Side-chain changes in a minibinder against a bacterial STAS domain

The target was a bacterial STAS domain-containing protein, possibly a single domain of the full chain.

Target sequence: MDFKAEKFGDVTVIHIFLSRATLAKAVEFKDYAISMINNGNTKLIADLSICEYIDSTFLGAMVSVLKKTNTMGGDLRLVYNKEVTNLMFVLTRMDKVFKVFTVLNDAISSFNPGFGTLTWK

Starting minibinder, 78 residues: SMTNEEKDDLLEELFVELVDVLFAKYEERKRKGKSLEKIKKIIADGEYEGLMLLTLPPEKRPAAIERMRELIEEAKAL

Folding the sequences together gives this model.
Amino acid sequence: MDFKAEKFGDVTVIHIFLSRATLAKAVEFKDYAISMINNGNTKLIADLSICEYIDSTFLGAMVSVLKKTNTMGGDLRLVYNKEVTNLMFVLTRMDKVFKVFTVLNDAISSFNPGFGTLTWK
Amino acid sequence: SMTNEEKDDLLEELFVELVDVLFAKYEERKRKGKSLEKIKKIIADGEYEGLMLLTLPPEKRPAAIERMRELIEEAKAL
């Protein structure tokens, strides 16, 4: 299974189990995430921590999801592993579009600032 | 006329084209052993503007589409 959602209170983490996030899976991800938003899950995290490569198609899909959840008062935030070094340099600009984290727990806590472990329920 | 969703799909498609053209120009210079300093800056600026165009509100999408097409043509001319 390429995508698995996990809930932490009102935050939904979409785990992306792809080493290469490219055209073939971009449409699937977009549809999966938009379904979550339409069901009321608008505080989203895309967990890309195992992804070694993300192409322009997948980036575009993530922007589309961000725009959709923003219309519902939500956000899409990203987790990726900077130690996996095969990303296109465009990703250094992603922090101008998305809130980006290297640790999943930090991303989850970011939706409820304060004492992180108390906000997950 | 295009719906907001159709405009968003078009913008996403144009962004993909923009990034692909910019990356191809980067690879061409790298393959030819040319300096990458100036081209990296041009690519980074183009990708950033392209990303910002995707985030614009619905009323600005027609202008964003036109600007994205201009960016693609500028990238092809590098």

The site on the target was mostly helical. It combined nonpolar residues, including Leu59, Gly60, Val63, Leu87, Met88, Leu91 and Val97, with the hydroxyls of Ser56, Thr57, Ser64 and Thr92 and the positive charges of Lys30, Lys67, Arg93 and Lys96.

All structures and binding effects described here were predicted by computer, not measured at the bench. Each mutant was made from, and compared with, the parent sequence, meaning the best binder up to that point. The starting binder could not be placed reliably on the target.

Mutant 1. With Val16Arg in helix 1 and Tyr48Ala and Leu51Met in helix 2, computed binding went down. The changes added a positive charge and removed an aromatic ring, but neither binder had a dependable position on the target, so contacts could not explain the loss.

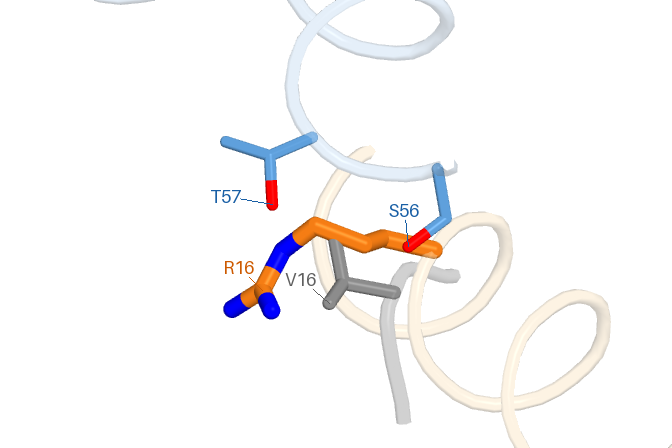
Val16Arg with target Ser56 and Thr57; in the close-ups, the old side chain is gray, the new one orange and target residues blue. These views use one predicted model apiece and draw its polar contacts as dashes; the discussion ignores those that don't recur across predictions.

Mutant 2. Asp8Lys, Glu12Phe and Phe23Arg lowered predicted affinity. Helix 1 lost two acids and gained two bases, which may have been a poor match for a site bearing several lysines. The binding geometry remained too uncertain to confirm this.

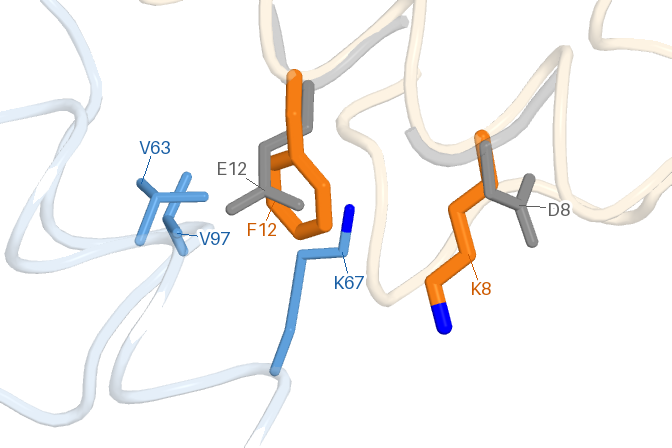
Glu12Phe and Asp8Lys with target Val63, Lys67 and Val97, the old binder superimposed on the new pose.

Mutant 3. Asp8Trp, Asp20Thr and Tyr48Asp left computed binding about the same. Helix 1 gained an aromatic ring and helix 2 lost one, yet no reliable arrangement emerged from which to read contacts.

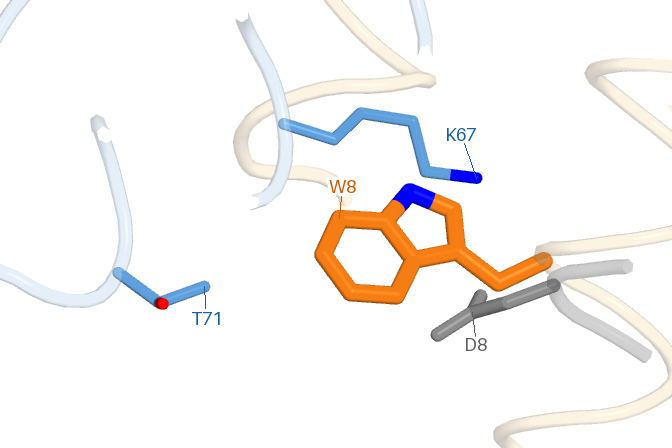
Asp8Trp with target Lys67 and Thr71, the old binder superimposed on the new pose.

Mutant 4. The binder carrying Asp8Phe, Glu12Asp and Val16Ala was predicted to bind more weakly. Helix 1 exchanged an acid for a ring and had two side chains shortened. With its placement still unresolved, the cause was unclear.

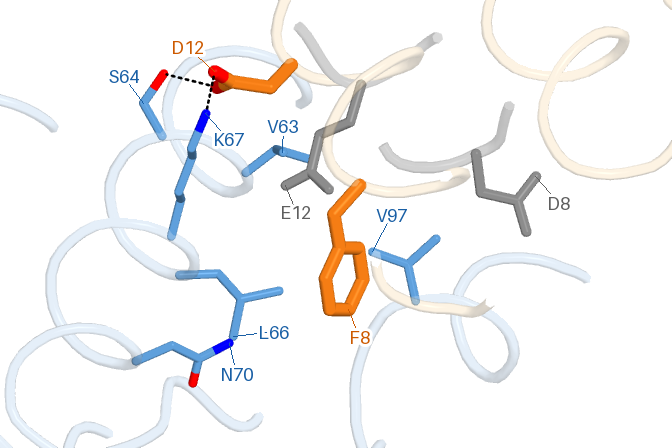
Glu12Asp and Asp8Phe with target Val63, Ser64, Leu66, Lys67, Asn70 and Val97, the old binder superimposed on the new pose.

Mutant 5. With Leu51Met and Leu54Met in helix 2 and Arg61Tyr in helix 3, the modelled interface improved greatly. The binder now took up a well-defined position. Met51 lay against target Val63, Thr92, Arg93 and Val97; Met54 met target Val63 and made a backbone hydrogen bond to Lys67, which Tyr61 grazed. Flexible, unbranched methionines may have fitted this surface better than leucines, and removing arginine may have eased repulsion from the lysine, but no single change could be credited. This mutant became the parent sequence.

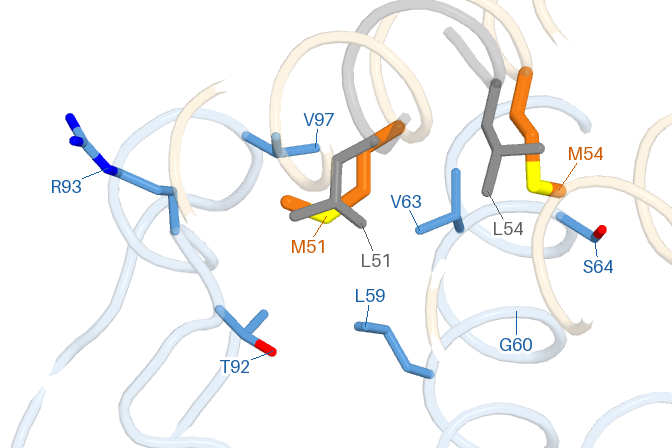
Leu51Met and Leu54Met with target Leu59, Gly60, Val63, Ser64, Thr92, Arg93 and Val97.

Mutant 6. Glu47Val, in helix 2, raised predicted affinity. The glutamate had rested against target Thr92 and hydrogen-bonded to its backbone. Valine kept the packing without the bond, while binder Phe23 gained contacts with target Leu91 and Thr92. A compact nonpolar group probably avoided the cost of partly burying a charge and let its neighbours settle closer. The change was carried into the parent sequence.

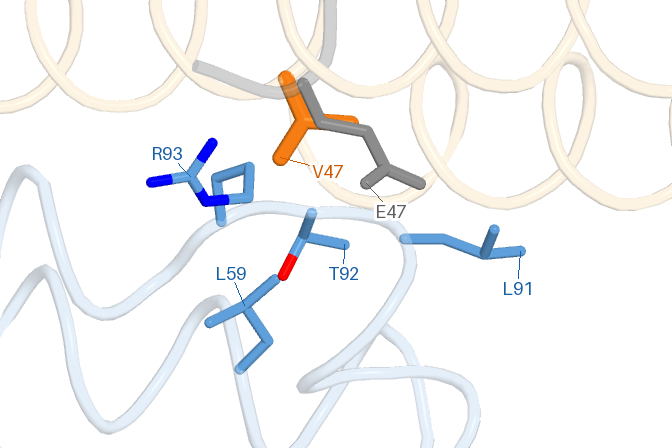
Glu47Val with target Leu59, Leu91, Thr92 and Arg93.

Mutant 7. After Asp8Glu, Val16Ala and Thr55Ile, predicted affinity was essentially unchanged. Position 8 lost its salt bridge to target Lys67. Ala16 lost target Thr57 but kept Ser56, adding a backbone hydrogen bond to it, and position 55 stayed peripheral. Binder Leu56 gained a backbone hydrogen bond to target Lys67 and Tyr61 leaned against that lysine, perhaps offsetting the losses.

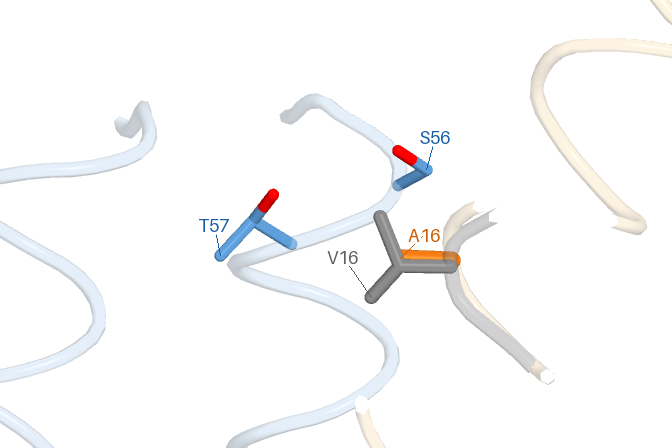
Val16Ala with target Ser56 and Thr57.

Mutant 8. Ala44Met, in helix 2, made no clear difference to computed binding. Alanine had shared a backbone-to-backbone hydrogen bond with target Leu91, whereas methionine lay against target Leu91 and Arg93. The exchange of a bond for packing appeared roughly even, and alanine was retained.

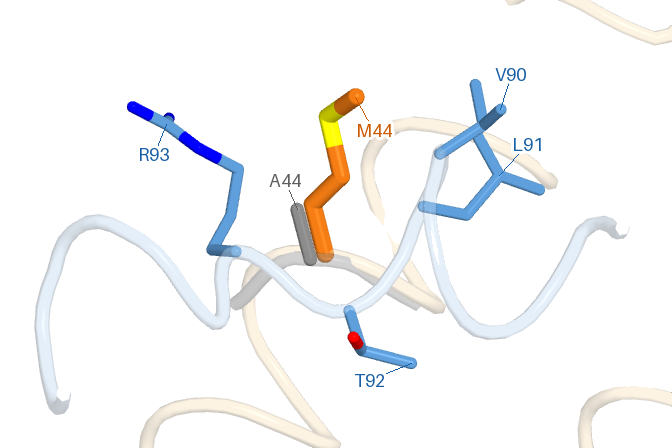
Ala44Met with target Val90, Leu91, Thr92 and Arg93.

Mutant 9. With Asp9His, Asp20Glu and Met54Leu, the modelled interface deteriorated. Position 9 lost only a faint contact with target Lys30, and Glu20 preserved the hydrogen bond to target Ser56. Leu54 still met target Val63 but lost the backbone bond to Lys67, and binder Glu12 came away from target Gly60. New contacts from binder Met51 and Leu56 evidently did not compensate. Met54Leu was a plausible cause, though not tested alone.

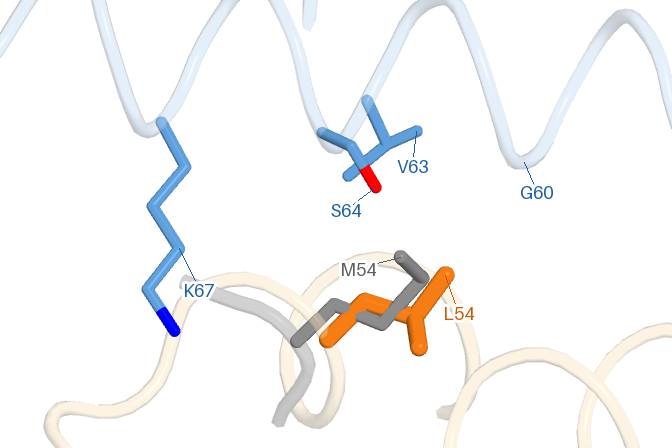
Met54Leu with target Gly60, Val63, Ser64 and Lys67.

Mutant 10. Val16Ala, Lys40Glu and Leu78Gln gave much the same predicted affinity as the parent sequence. Ala16 again traded contact with target Thr57 for a backbone hydrogen bond to Ser56. Position 40 rested on target Leu91 with either charge, suggesting that its hydrocarbon stem made the contact. Position 78 stayed clear of the interface.

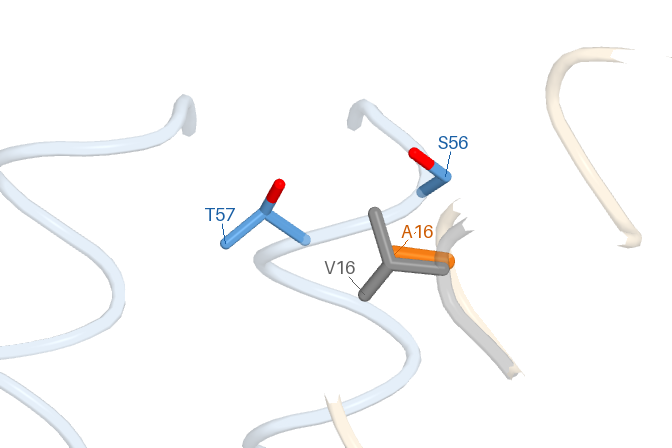
Val16Ala with target Ser56 and Thr57.

Mutant 11. Phe15Asp, in helix 1, sent computed binding sharply down. The ring had covered target Leu59 and Gly60, and the mutant could no longer be placed reliably. Glycine leaves room on a helix surface for a broad, flat ring. Aspartate presumably left that space unfilled while bringing a charge to a nonpolar patch.

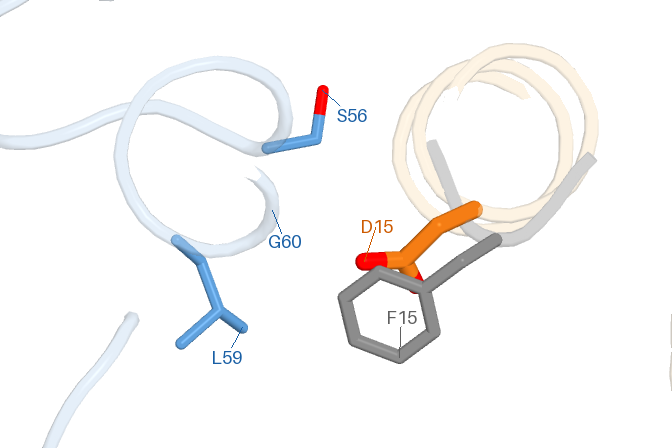
Phe15Asp with target Ser56, Leu59 and Gly60, the mutant superimposed on the earlier design's pose.

Mutant 12. The combination of Phe15Asp, Tyr26Asp and Glu27Asp was predicted to bind far more weakly. Besides Phe15, it removed the Tyr26 ring from target Leu87 and Leu91; Glu27 had only skimmed target Leu87. The defined binding geometry was lost again. Phe15Asp had done that alone, so the part played by the other changes was unknown.

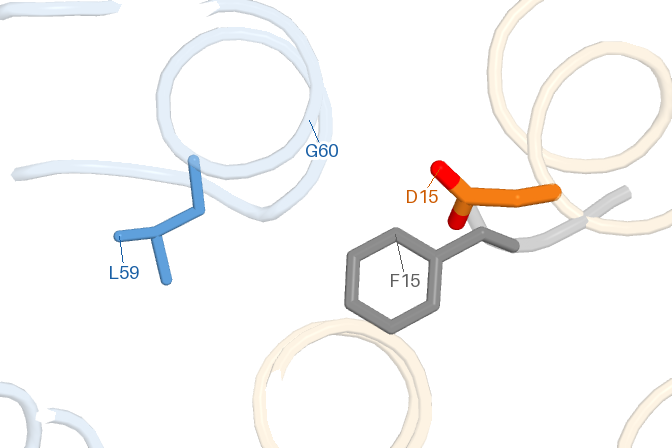
Phe15Asp with target Leu59 and Gly60.

Mutant 13. With Tyr26Val, computed binding held steady. The shorter side chain only just reached target Leu87 and Leu91, and binder Ile43 also lost its contact with target Leu91. A large ring at this end of helix 1 therefore seemed dispensable.

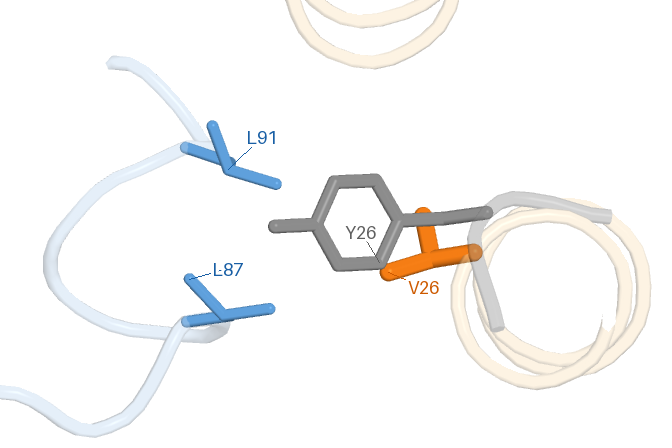
Tyr26Val with target Leu87 and Leu91.

Mutant 14. For Phe15Ser, Glu27Tyr and Tyr61Gln, predicted affinity was lower. Ser15 lost target Leu59 and scarcely reached Gly60, while Gln61 lacked the hydrogen bond that Tyr61 made to target Lys67 in the parent sequence. Tyr27 gained packing against target Leu87, as did binder Met51 and Met52 against target Leu59 and Val97, respectively. Given mutant 11, the missing Phe15 ring probably contributed to the decline.

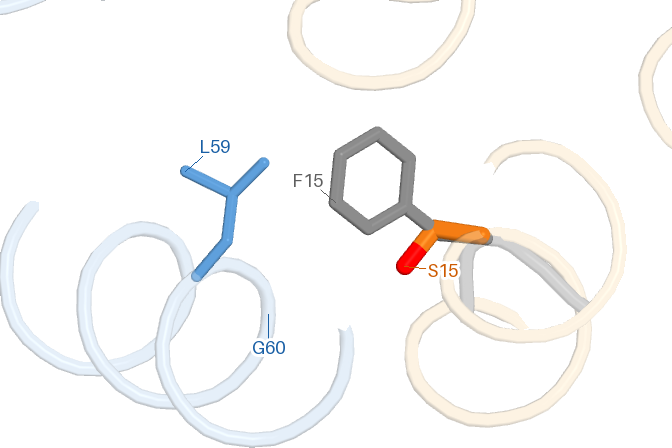
Phe15Ser with target Leu59 and Gly60.

Mutant 15. Leu56Met, in a binder loop, left the modelled interface neither better nor worse. Both side chains merely brushed target Lys67, and a new contact between binder Met54 and target Ser64 brought no evident benefit. This was consistent with a conservative swap at the rim.

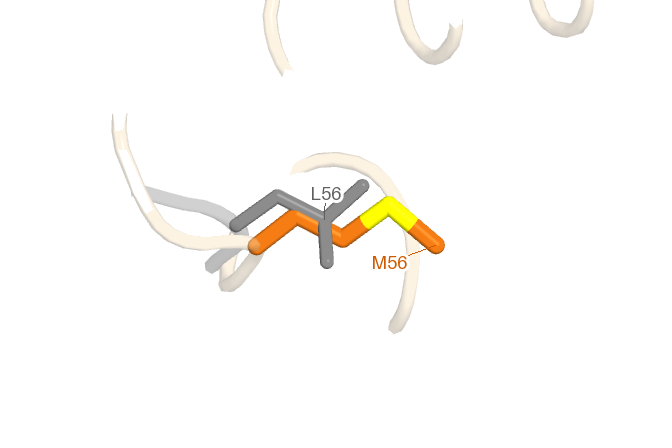
Leu56Met, with no target residue near enough to be drawn.

Mutant 16. Glu12Leu, Ala44Asn and Tyr61Phe brought computed binding down. Leu12 stayed against target Gly60 but gave up the glutamate's salt bridge to Lys30 and hydrogen bond to Ser64. Asn44 met target Arg93 instead of bonding to the Leu91 backbone. Phe61, lacking a hydroxyl, lay against target Lys67 without a hydrogen bond. Each change removed polar interactions, and any could have contributed.

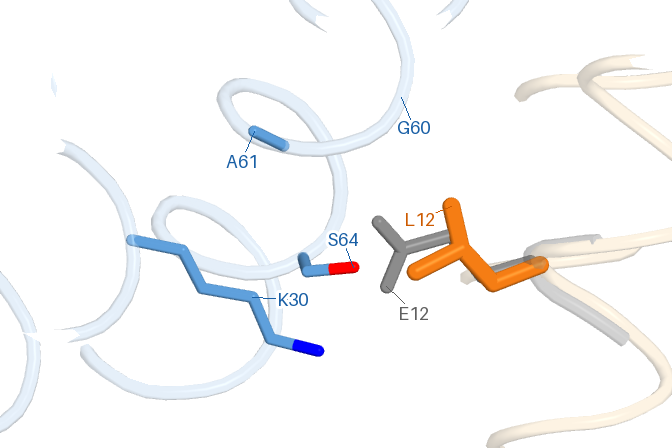
Glu12Leu with target Lys30, Gly60, Ala61 and Ser64.

Mutant 17. With Glu12Arg, Asp20Ser and Met54Leu, the binder was predicted to bind more weakly. Arg12 put a positive charge beside target Lys30, probably turning attraction into repulsion. Ser20 lost the hydrogen bond to target Ser56. Target Lys67 lost both its backbone bond from position 54 and its salt bridge with binder Asp8, though it gained a backbone bond from binder Leu56. The individual costs could not be separated.

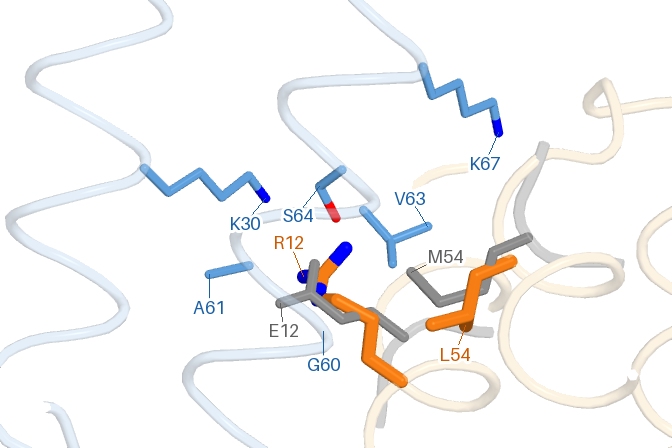
Glu12Arg and Met54Leu with target Lys30, Gly60, Ala61, Val63, Ser64 and Lys67.

Mutant 18. Phe23Met, in helix 1, had no appreciable effect on predicted affinity. Phenylalanine had spanned target Leu87, Met88, Leu91 and Thr92, whereas methionine reached only the leucines. Nonpolar cover of those leucines was apparently enough.

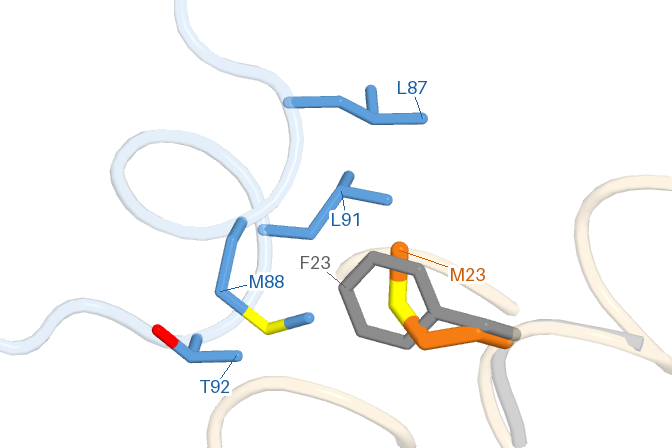
Phe23Met with target Leu87, Met88, Leu91 and Thr92.

Mutant 19. After Ala44Tyr, Val47Leu and Met51Leu, all in helix 2, the modelled interface deteriorated greatly. Tyr44 replaced the backbone bond to target Leu91 with packing and a hydrogen bond at Arg93. Leu47 stayed on target Thr92, while Leu51 kept target Val97 but left Val63 for Leu59 and Arg93. Binder Phe23, Tyr26 and Tyr48 lost contacts with target Thr92, Leu91 and Val97, respectively. Extra bulk and branching along one helix face may together have unseated the binder.

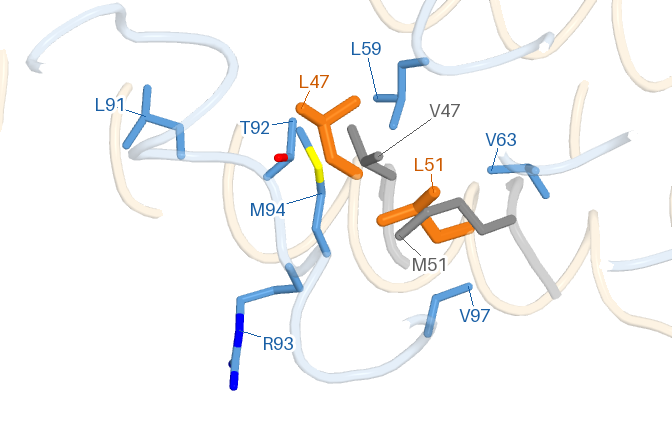
Met51Leu and Val47Leu with target Leu59, Val63, Leu91, Thr92, Arg93, Met94 and Val97.

The best design overall was mutant 6, which carried Glu47Val, Leu51Met, Leu54Met and Arg61Tyr. It had a confidently modelled interface and was predicted to bind far more tightly than the starting binder.

Final sequence: SMTNEEKDDLLEELFVELVDVLFAKYEERKRKGKSLEKIKKIIADGVYEGMMLMTLPPEKYPAAIERMRELIEEAKAL

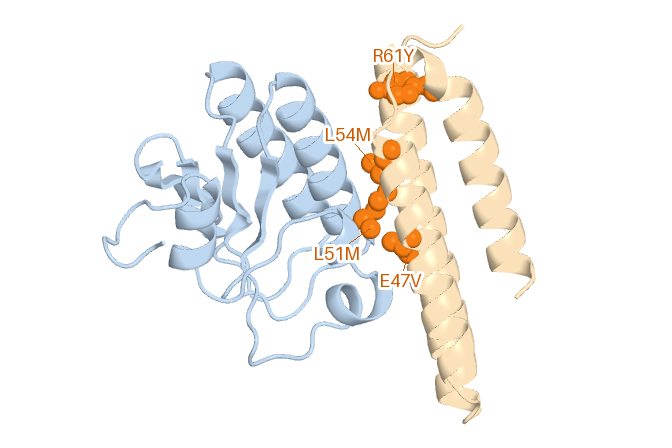
The whole final complex, with the target pale blue, the binder pale orange and side chains that differ from the start as orange spheres.

For this target, the predictions favored a nonpolar core supplied by two binder helices. Single changes gave the clearest support to Phe15, a large ring over target Leu59 and Gly60, and to Val47, a compact, uncharged group against target Thr92. Flexible methionines at binder positions 51 and 54, around target Val63, were also favored, although that evidence came only from combined changes.

Around the core, the predictions favored partners for the target's lysines and serines, again judged from combined changes. Binder Glu12 paired with target Lys30 and Ser64, an acid at position 20 with target Ser56, and Tyr61 and the backbone of position 54 with target Lys67. The binder tolerated alanine at 16, methionine at 23, 44 or 56, valine at 26 and glutamate at 8 or 40, without predicted gain. The models argued against a small polar or charged residue at 15, a positive charge facing target Lys30, and enlarging positions 44 and 47 together while placing leucine at 51.